# Substitutions in a nanobody against a Gordonia malaquae BACON domain-containing protein

The starting design is a 120-residue nanobody (VHH) modelled against the strands and adjoining loops of a BACON domain-containing protein from Gordonia malaquae. All structures and binding outcomes here are computed predictions, not measurements.

Target sequence, possibly one domain of the protein: MQAPHATDLEDLGLQVSHDVESPWVTTVTATNYVDESITVTWSTQEDFAWIQFSISETPRVEIYRDQVESLQFSRDPNGSLQIHISTRWPDTSGSTRITLDNRVIIRDSVTQSN

Starting design: DVQLVESGGGLVQPGGSLRLSCAASGDIYRFPVNGWYRQAPGKQRELVATIILGGFTLYADSVKGRFTISRDNAKNTVYLQMNSLRPEDTAVYYCNAFILGRDNLVRPYWGQGTLVTVSS

The two are predicted to dock like this:
Amino acid sequence: MQAPHATDLEDLGLQVSHDVESPWVTTVTATNYVDESITVTWSTQEDFAWIQFSISETPRVEIYRDQVESLQFSRDPNGSLQIHISTRWPDTSGSTRITLDNRVIIRDSVTQSN
Amino acid sequence: DVQLVESGGGLVQPGGSLRLSCAASGDIYRFPVNGWYRQAPGKQRELVATIILGGFTLYADSVKGRFTISRDNAKNTVYLQMNSLRPEDTAVYYCNAFILGRDNLVRPYWGQGTLVTVSS
């Protein structure tokens, strides 16, 4: 899978951690002013991503994605964090887009592909 | 605490077979990713096989067609069937599991490893 390097994530102001024994496993956490948090854990060896949305440390949404093709983090010109996870399965593709600014918005789609 | 215990390693001749087992114990929540890694002397630890919920499997190219990963959910155990073993398969084999903890974080867990030696 394509995934950002730690320096790219730090340049975006994100809190990044790596597992000591499994440096291919990365966790990123971002929290907005109203204590909504997105945590993403991914492995570039097993090609999975785990996404958790929390309010005041209470999980509200948990998403698992396997066969991840790409994981991207960016900021819009207004400073909003954007997270995009692309997946490909036989005959199907998936896109998970997360915006974090004043509120967390999660947009997920699964599309039959040819 | 979560513990992963490997078994089934040993000395085997080239062309032989071994079956590795990895039993999980402790306070675990199901998480869909389990696998086997190996580390030969002087080399980096490498992925051998992964199995995820729903039965999808991923294999290193060097073991495709010779190794089979499987999972028994009732026994909380993951297996690696290794056939047609070669001297280059000699390594310490580690089982791995990604487990959702009570702190709501997913972390990898490792066993202590089991030695497989393929030699005449």

Numbering is sequential along each chain and follows no antibody scheme. Binder F31, P32 and V33 in CDR1, with F98, L100 and V106 in CDR3, cover an aromatic patch formed by target F48, W50 and Y64. CDR2 lies against target E46, D66 and Q67. The framework also takes part, with binder Y37 and W110 both meeting target W24.

## Trial 1: F31Y, V33T and N104T

Together, F31Y, V33T and N104T are predicted to destabilize the complex severely. In the starting design, binder F31 and V33 rest on the aromatic patch, while N104 makes a backbone hydrogen bond to target Q52. Hydroxyl groups may be costly to bury on that patch, but the variant cannot be placed reliably, so no new contacts test this idea. The starting design remains the working design.

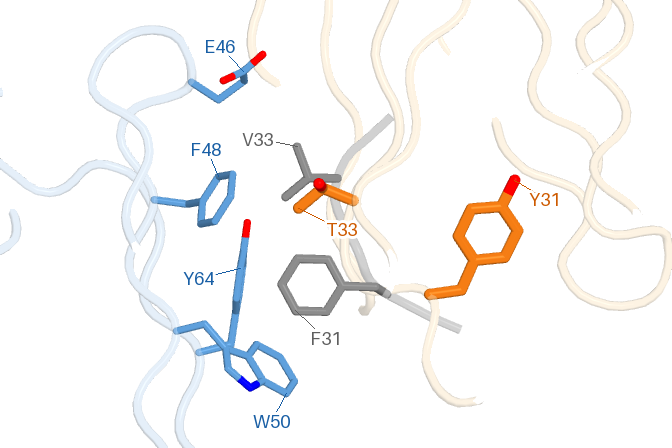
Binder V33T and F31Y are shown with old side chains in gray, new ones in orange, and target E46, F48, W50 and Y64 in blue. The close-ups each come from a single predicted structure, whose polar contacts are dashed; only those that persist from model to model count as bonds in the text.

## Trial 2: F31V, V33F and I52S

With F31V, V33F and I52S, the nanobody is expected to be a far looser partner. The substitutions remove a ring from the aromatic patch, add bulk beside target E46 and F48, and shorten the side chain that meets target D66. A poorer fit is plausible, although no dependable pose emerges to confirm it. None is kept.

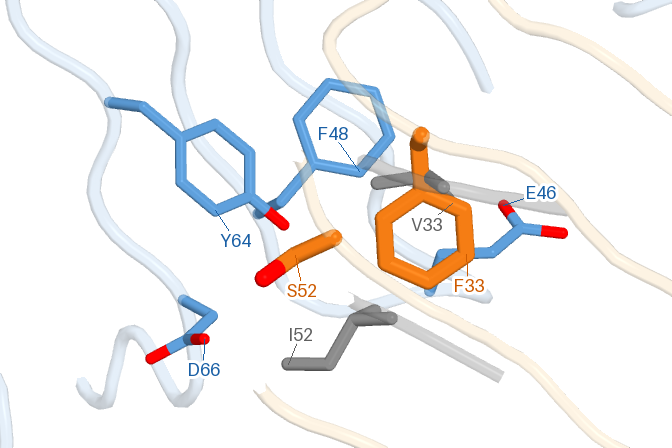
Binder V33F and I52S are shown with target E46, F48, Y64 and D66.

## Trial 3: G54N, F56R and N104G

G54N, F56R and N104G yield a binder predicted to grip the target more firmly. Binder R56 keeps the contact that F56 makes with target Q67 and adds a salt bridge to target D66, which the new N54 also grazes. In CDR3, the backbone hydrogen bond at position 104 moves from target Q52 to W50, and binder L105 reaches target T39.

Pairing a positive charge with the acidic D66 is a likely benefit, but its share cannot be separated from the others. All three substitutions enter the working design.

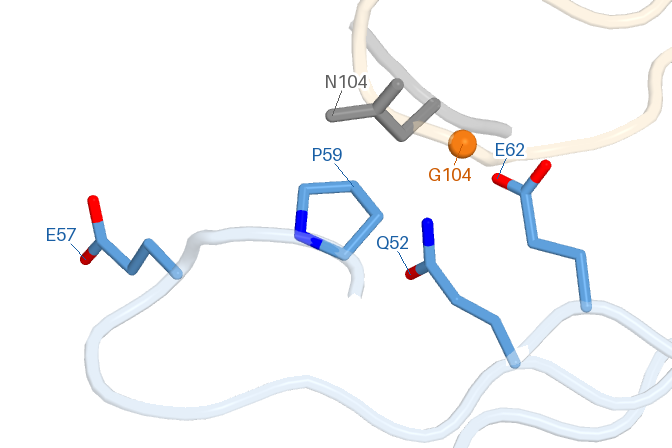
Binder N104G is shown with target Q52, E57, P59 and E62.

## Trial 4: P32L

In the model, the P32L variant binds more strongly than the working design. Proline at this CDR1 position reaches only target Y64, whereas leucine spans F48, W50 and Y64. Binder F31 gives up those same contacts, so leucine takes over its neighbour's role. Binder L53 also gains contact with target Y64, and D103 forms a backbone hydrogen bond to target Q52.

The longer, branched hydrocarbon probably fits well among the rings, and removing proline may let the loop adjust. P32L is carried forward.

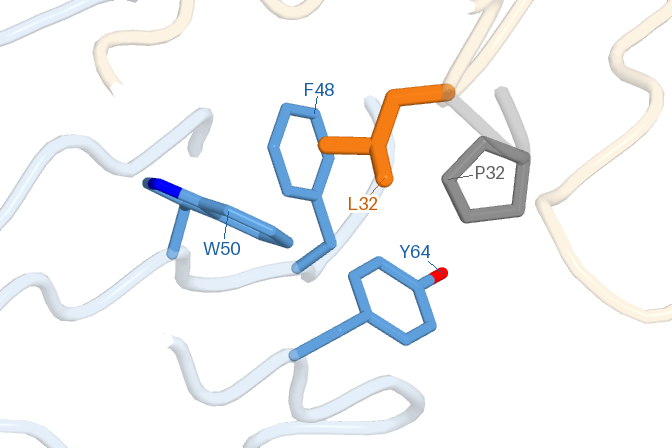
Binder P32L is shown with target F48, W50 and Y64.

## Trial 5: I52T and V106A

I52T with V106A leaves the predicted affinity higher. In CDR2, the nonpolar I52 lies against the charged target D66, while T52 instead contacts target E46 and F48 and hydrogen bonds to Y64. In CDR3, A106 loses valine's contact with target W50 and only brushes T41. Binder Y37 switches its hydrogen bonding from target W24 and E46 to Q45.

Threonine's methyl and hydroxyl seem suited to this border between aromatic and acidic residues, though neither substitution is tested alone. Both join the working design.

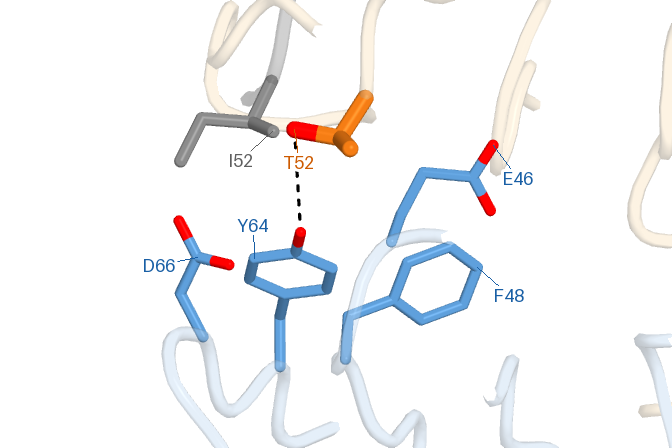
Binder I52T is shown with target E46, F48, Y64 and D66.

## Trial 6: R30Y, R56N and L105R

For R30Y, R56N and L105R, the computed binding verdict is strongly unfavorable. Binder R30 lies on target W50 and forms a salt bridge with E62, whereas Y30 makes no lasting contact. Binder N56 reduces the salt bridge with target D66 to a hydrogen bond and no longer reaches the E46 backbone. Binder R105 loses leucine's light contacts.

Removing both charge pairs probably matters, and the new arginine finds no partner to compensate. The working design is unchanged.

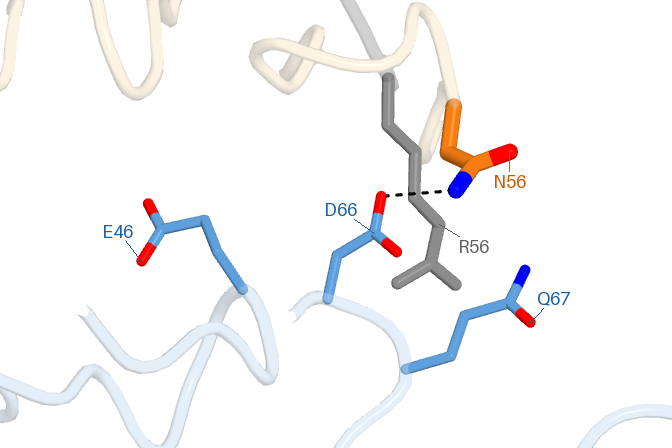
Binder R56N is shown with target E46, D66 and Q67.

## Trial 7: Y29K and T50K

Y29K and T50K greatly destabilize the modelled complex. Binder K29 turns a hydrogen bond with target E62 into a salt bridge, and K50 replaces threonine's hydrogen bond to target E46 with one to that residue's backbone. However, the pose shifts, taking binder L32 off target F48 and Y64 and binder Y37 off target W24.

Lysine may be too long for position 50, so that a complementary charge comes at the expense of fit. The pair is discarded.

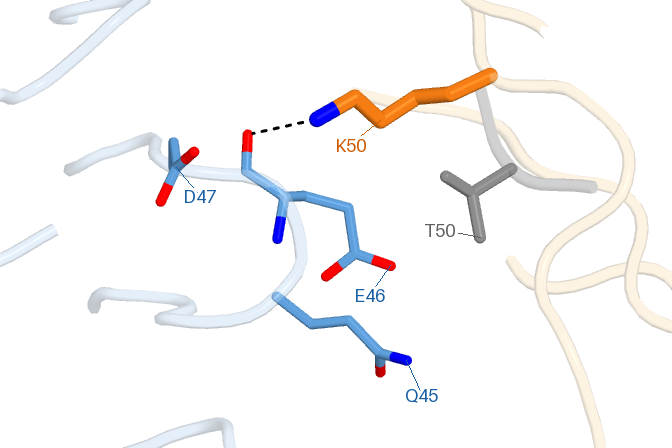
Binder T50K is shown with target Q45, E46 and D47.

## Trial 8: R56H and P108H

If R56H and P108H are introduced, the target is predicted to find the binder a much looser partner. Binder H108 keeps proline's contact with target D19 and extends to S22 and V25. Binder H56 hydrogen bonds to target D66 but lacks arginine's salt bridge and its bond to the E46 backbone.

Histidine is shorter and mostly neutral, so the loss at position 56 may outweigh the added CDR3 contacts. Neither is retained.

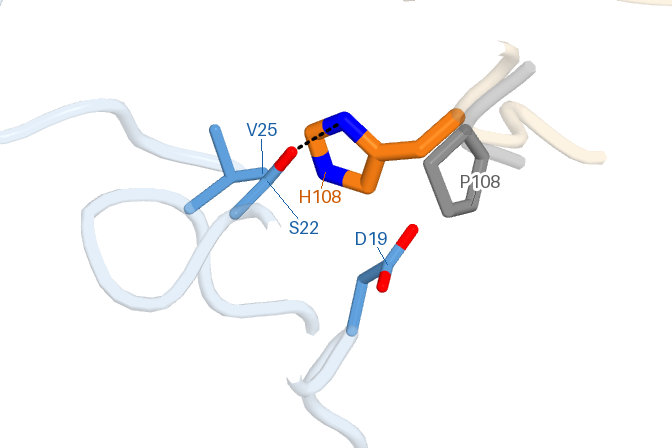
Binder P108H is shown with target D19, S22 and V25.

## Trial 9: N34M, R56N and L105S

N34M, R56N and L105S give a binder expected to hold the target far less firmly. In the working design, N34 has no steady target contact, R56 pairs with target D66, and L105 skims target T27, T29 and T39. The variant has no reliable pose, so its contacts cannot explain the result. Losing R56 is again a suspect, although M34 could also disturb the nanobody itself. The working design stands.

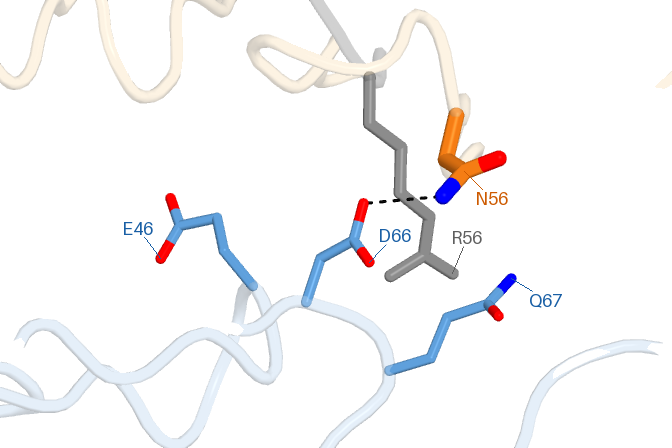
Binder R56N is shown with target E46, D66 and Q67.

## Trial 10: L53W, N54S and G104T

The variant carrying L53W, N54S and G104T is predicted to bind about as strongly as the working design. Binder W53 meets target W50 and Y64 just as leucine does, and S54 trades contact with Y64 for a hydrogen bond to D66. Binder T104 hydrogen bonds to target Q52 and E62, with a backbone bond to W50.

Meanwhile, binder Y29 lets go of target E62, and T52 of target F48 and Y64. Gains and losses appear to cancel, and the set is not adopted.

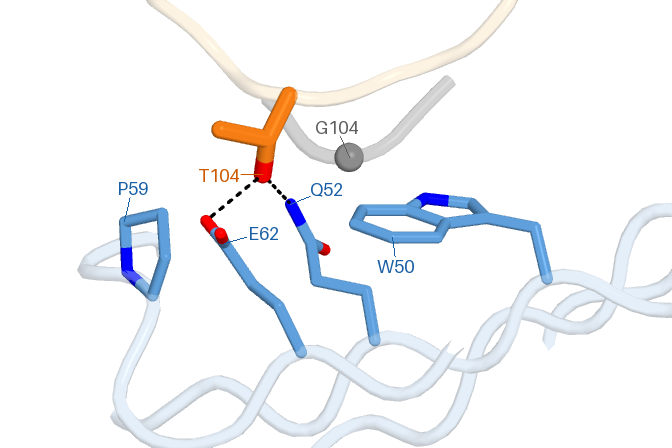
Binder G104T is shown with target W50, Q52, P59 and E62, with the old binder laid onto the new pose.

## Trial 11: G104S

G104S leaves the computed affinity lower. Serine still hydrogen bonds to target Q52, but glycine's backbone bond is gone, and binder L32 loses contact with target Y64. Glycine may permit a favorable CDR3 conformation, with the cost of threonine in trial 10 offset by its extra bonds or the accompanying substitutions. G104 stays.

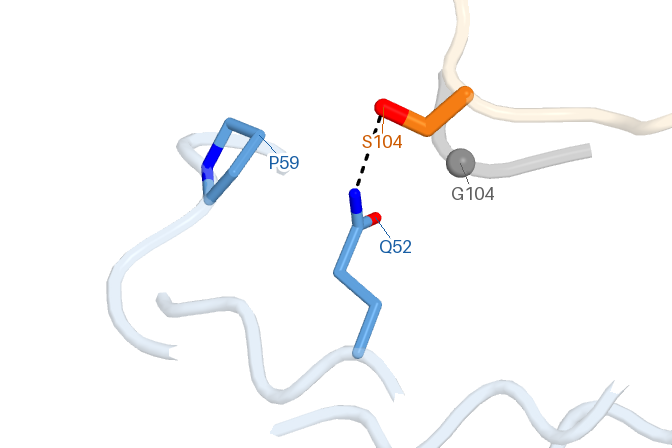
Binder G104S is shown with target Q52 and P59.

## Trial 12: L32F, V33I and T50K

The predicted verdict on L32F, V33I and T50K is highly unfavorable. Binder F32 keeps target F48 and W50 but loses T41 and Y64, I33 exchanges target E46 for Y64, and K50 scarcely reaches E46. The pose shifts, and framework residues Y37 and L47 lose their hold on target Q45.

All three side chains grow, which suggests crowding. Both variants containing T50K shift the pose, but neither isolates it. The set is dropped.

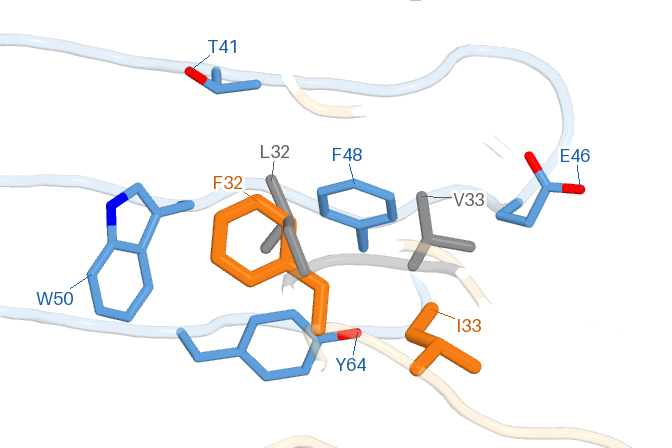
Binder L32F and V33I are shown with target T41, E46, F48, W50 and Y64.

## Trial 13: G104Y

G104Y is predicted to destabilize the complex. Tyrosine lies against target Q52 and P59, but the backbone hydrogen bond to Q52 disappears. Binder L32 also loses target Y64, and T52 loses target F48. As with serine, adding a side chain here on its own seems to loosen contacts on the aromatic patch. The working design keeps glycine.

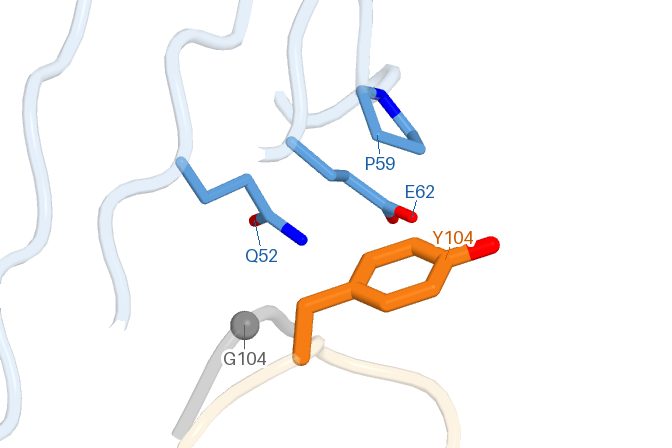
Binder G104Y is shown with target Q52, P59 and E62.

## Trial 14: N54F and L100F

With N54F and L100F, the nanobody is expected to be about as tight a partner as before. Binder F54 rests on target Y64 and F100 on target W50, as their predecessors do. Binder Y29 loses its bond to target E62, and L32 its contact with target Y64. The added rings reach no new partners, which may be why they bring no gain. Neither is carried forward.

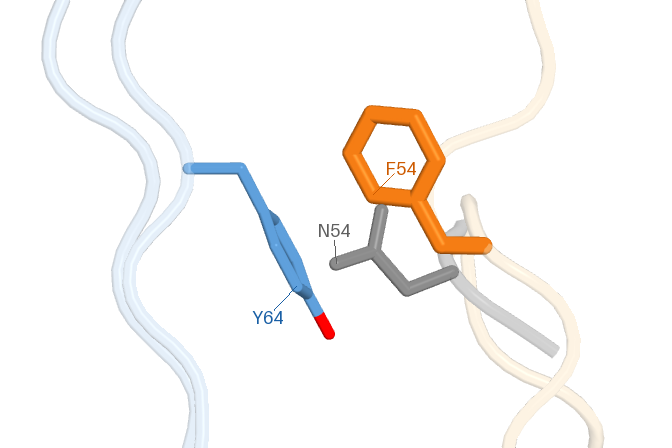
Binder N54F is shown with target Y64.

## Trial 15: L32S and N54S

L32S and N54S yield a binder with a far weaker predicted grip. Binder L32 spans target T41, F48, W50 and Y64, whereas S32 only grazes W50. Binder S54 leaves target Y64 for D66 and W89, and T50 loses its hydrogen bond to target E46.

Because N54S is tolerated within trial 10, the likelier cause is the small, polar S32 leaving the aromatic patch poorly covered. Both are rejected.

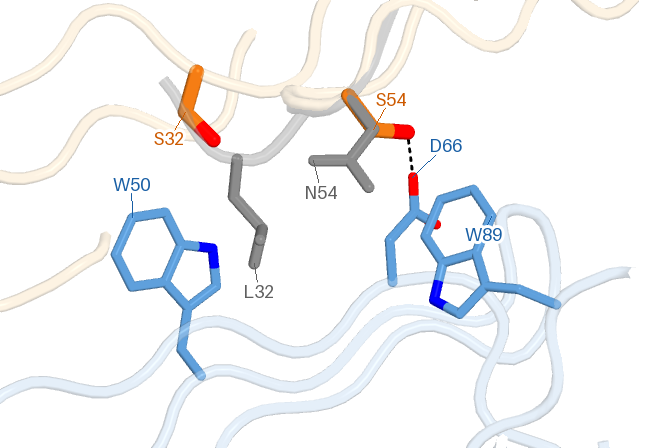
Binder L32S and N54S are shown with target W50, D66 and W89, with the old binder laid onto the new pose.

## Trial 16: Y29R, V33E and N54L

The variant with Y29R, V33E and N54L is modelled to bind much less strongly than the working design. Binder R29 gains a salt bridge to target E62, while L54 leaves target Y64 and only brushes D66. Binder E33 sits against target F48 and hydrogen bonds to Y64, and L32 loses both rings.

A carboxylate is probably ill suited to valine's site, among aromatic rings and near the acidic target E46, though its effect is not isolated. None is kept.

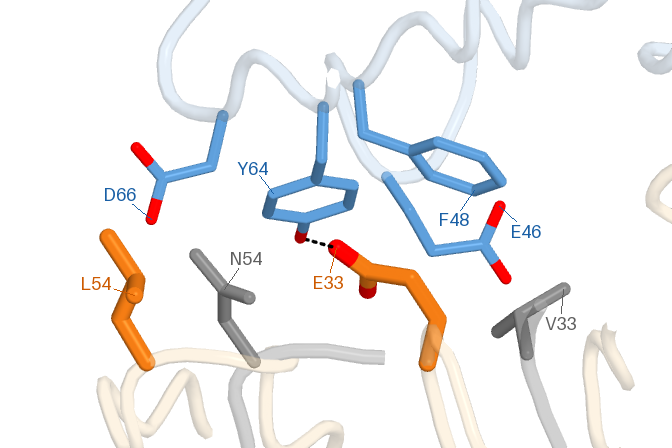
Binder V33E and N54L are shown with target E46, F48, Y64 and D66.

## Final design: P32L, I52T, G54N, F56R, N104G and V106A

The best design is the working design reached in trial 5. It is predicted to bind far better than the starting design, and its interface is modelled with confidence.

Final sequence: DVQLVESGGGLVQPGGSLRLSCAASGDIYRFLVNGWYRQAPGKQRELVATITLNGRTLYADSVKGRFTISRDNAKNTVYLQMNSLRPEDTAVYYCNAFILGRDGLARPYWGQGTLVTVSS

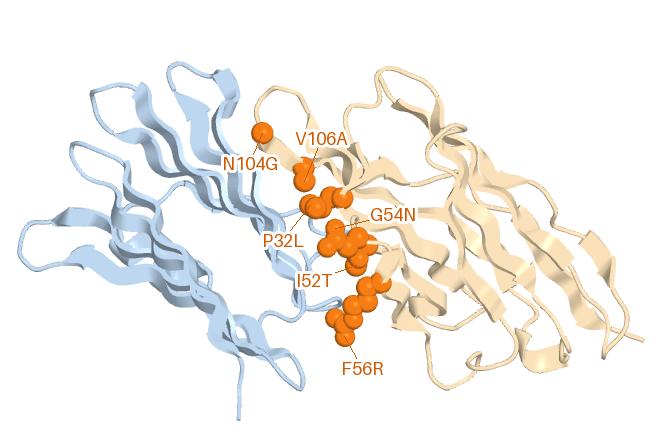
The whole final complex is shown with the target in pale blue, the binder in pale orange, and side chains that differ from the start as orange spheres.

## What the target wants from a binder

The predictions favor moderately sized nonpolar side chains over target F48, W50 and Y64. Leucine at binder position 32 has the clearest support, since it improves the design on its own, and V33, L53 and L100 complete the cover. Around this patch, the favored design pairs binder R30 with target E62 and R56 with target D66, while the compact T50 and T52 hydrogen bond to target E46 and Y64, respectively. Glycine is preferred at binder position 104, and framework residues Y37 and W110 hold target W24.

The predictions disfavor variants that put polar or charged residues at binder positions 32 or 33, place lysine at 50, or replace R56, although this evidence comes from combined substitutions. Serine and tyrosine at 104 are each unfavorable alone, and variants with aromatic rings at 53, 54 or 100 bring no gain. New salt bridges and hydrogen bonds appear worthwhile only when the aromatic patch stays covered and the existing charge pairs survive.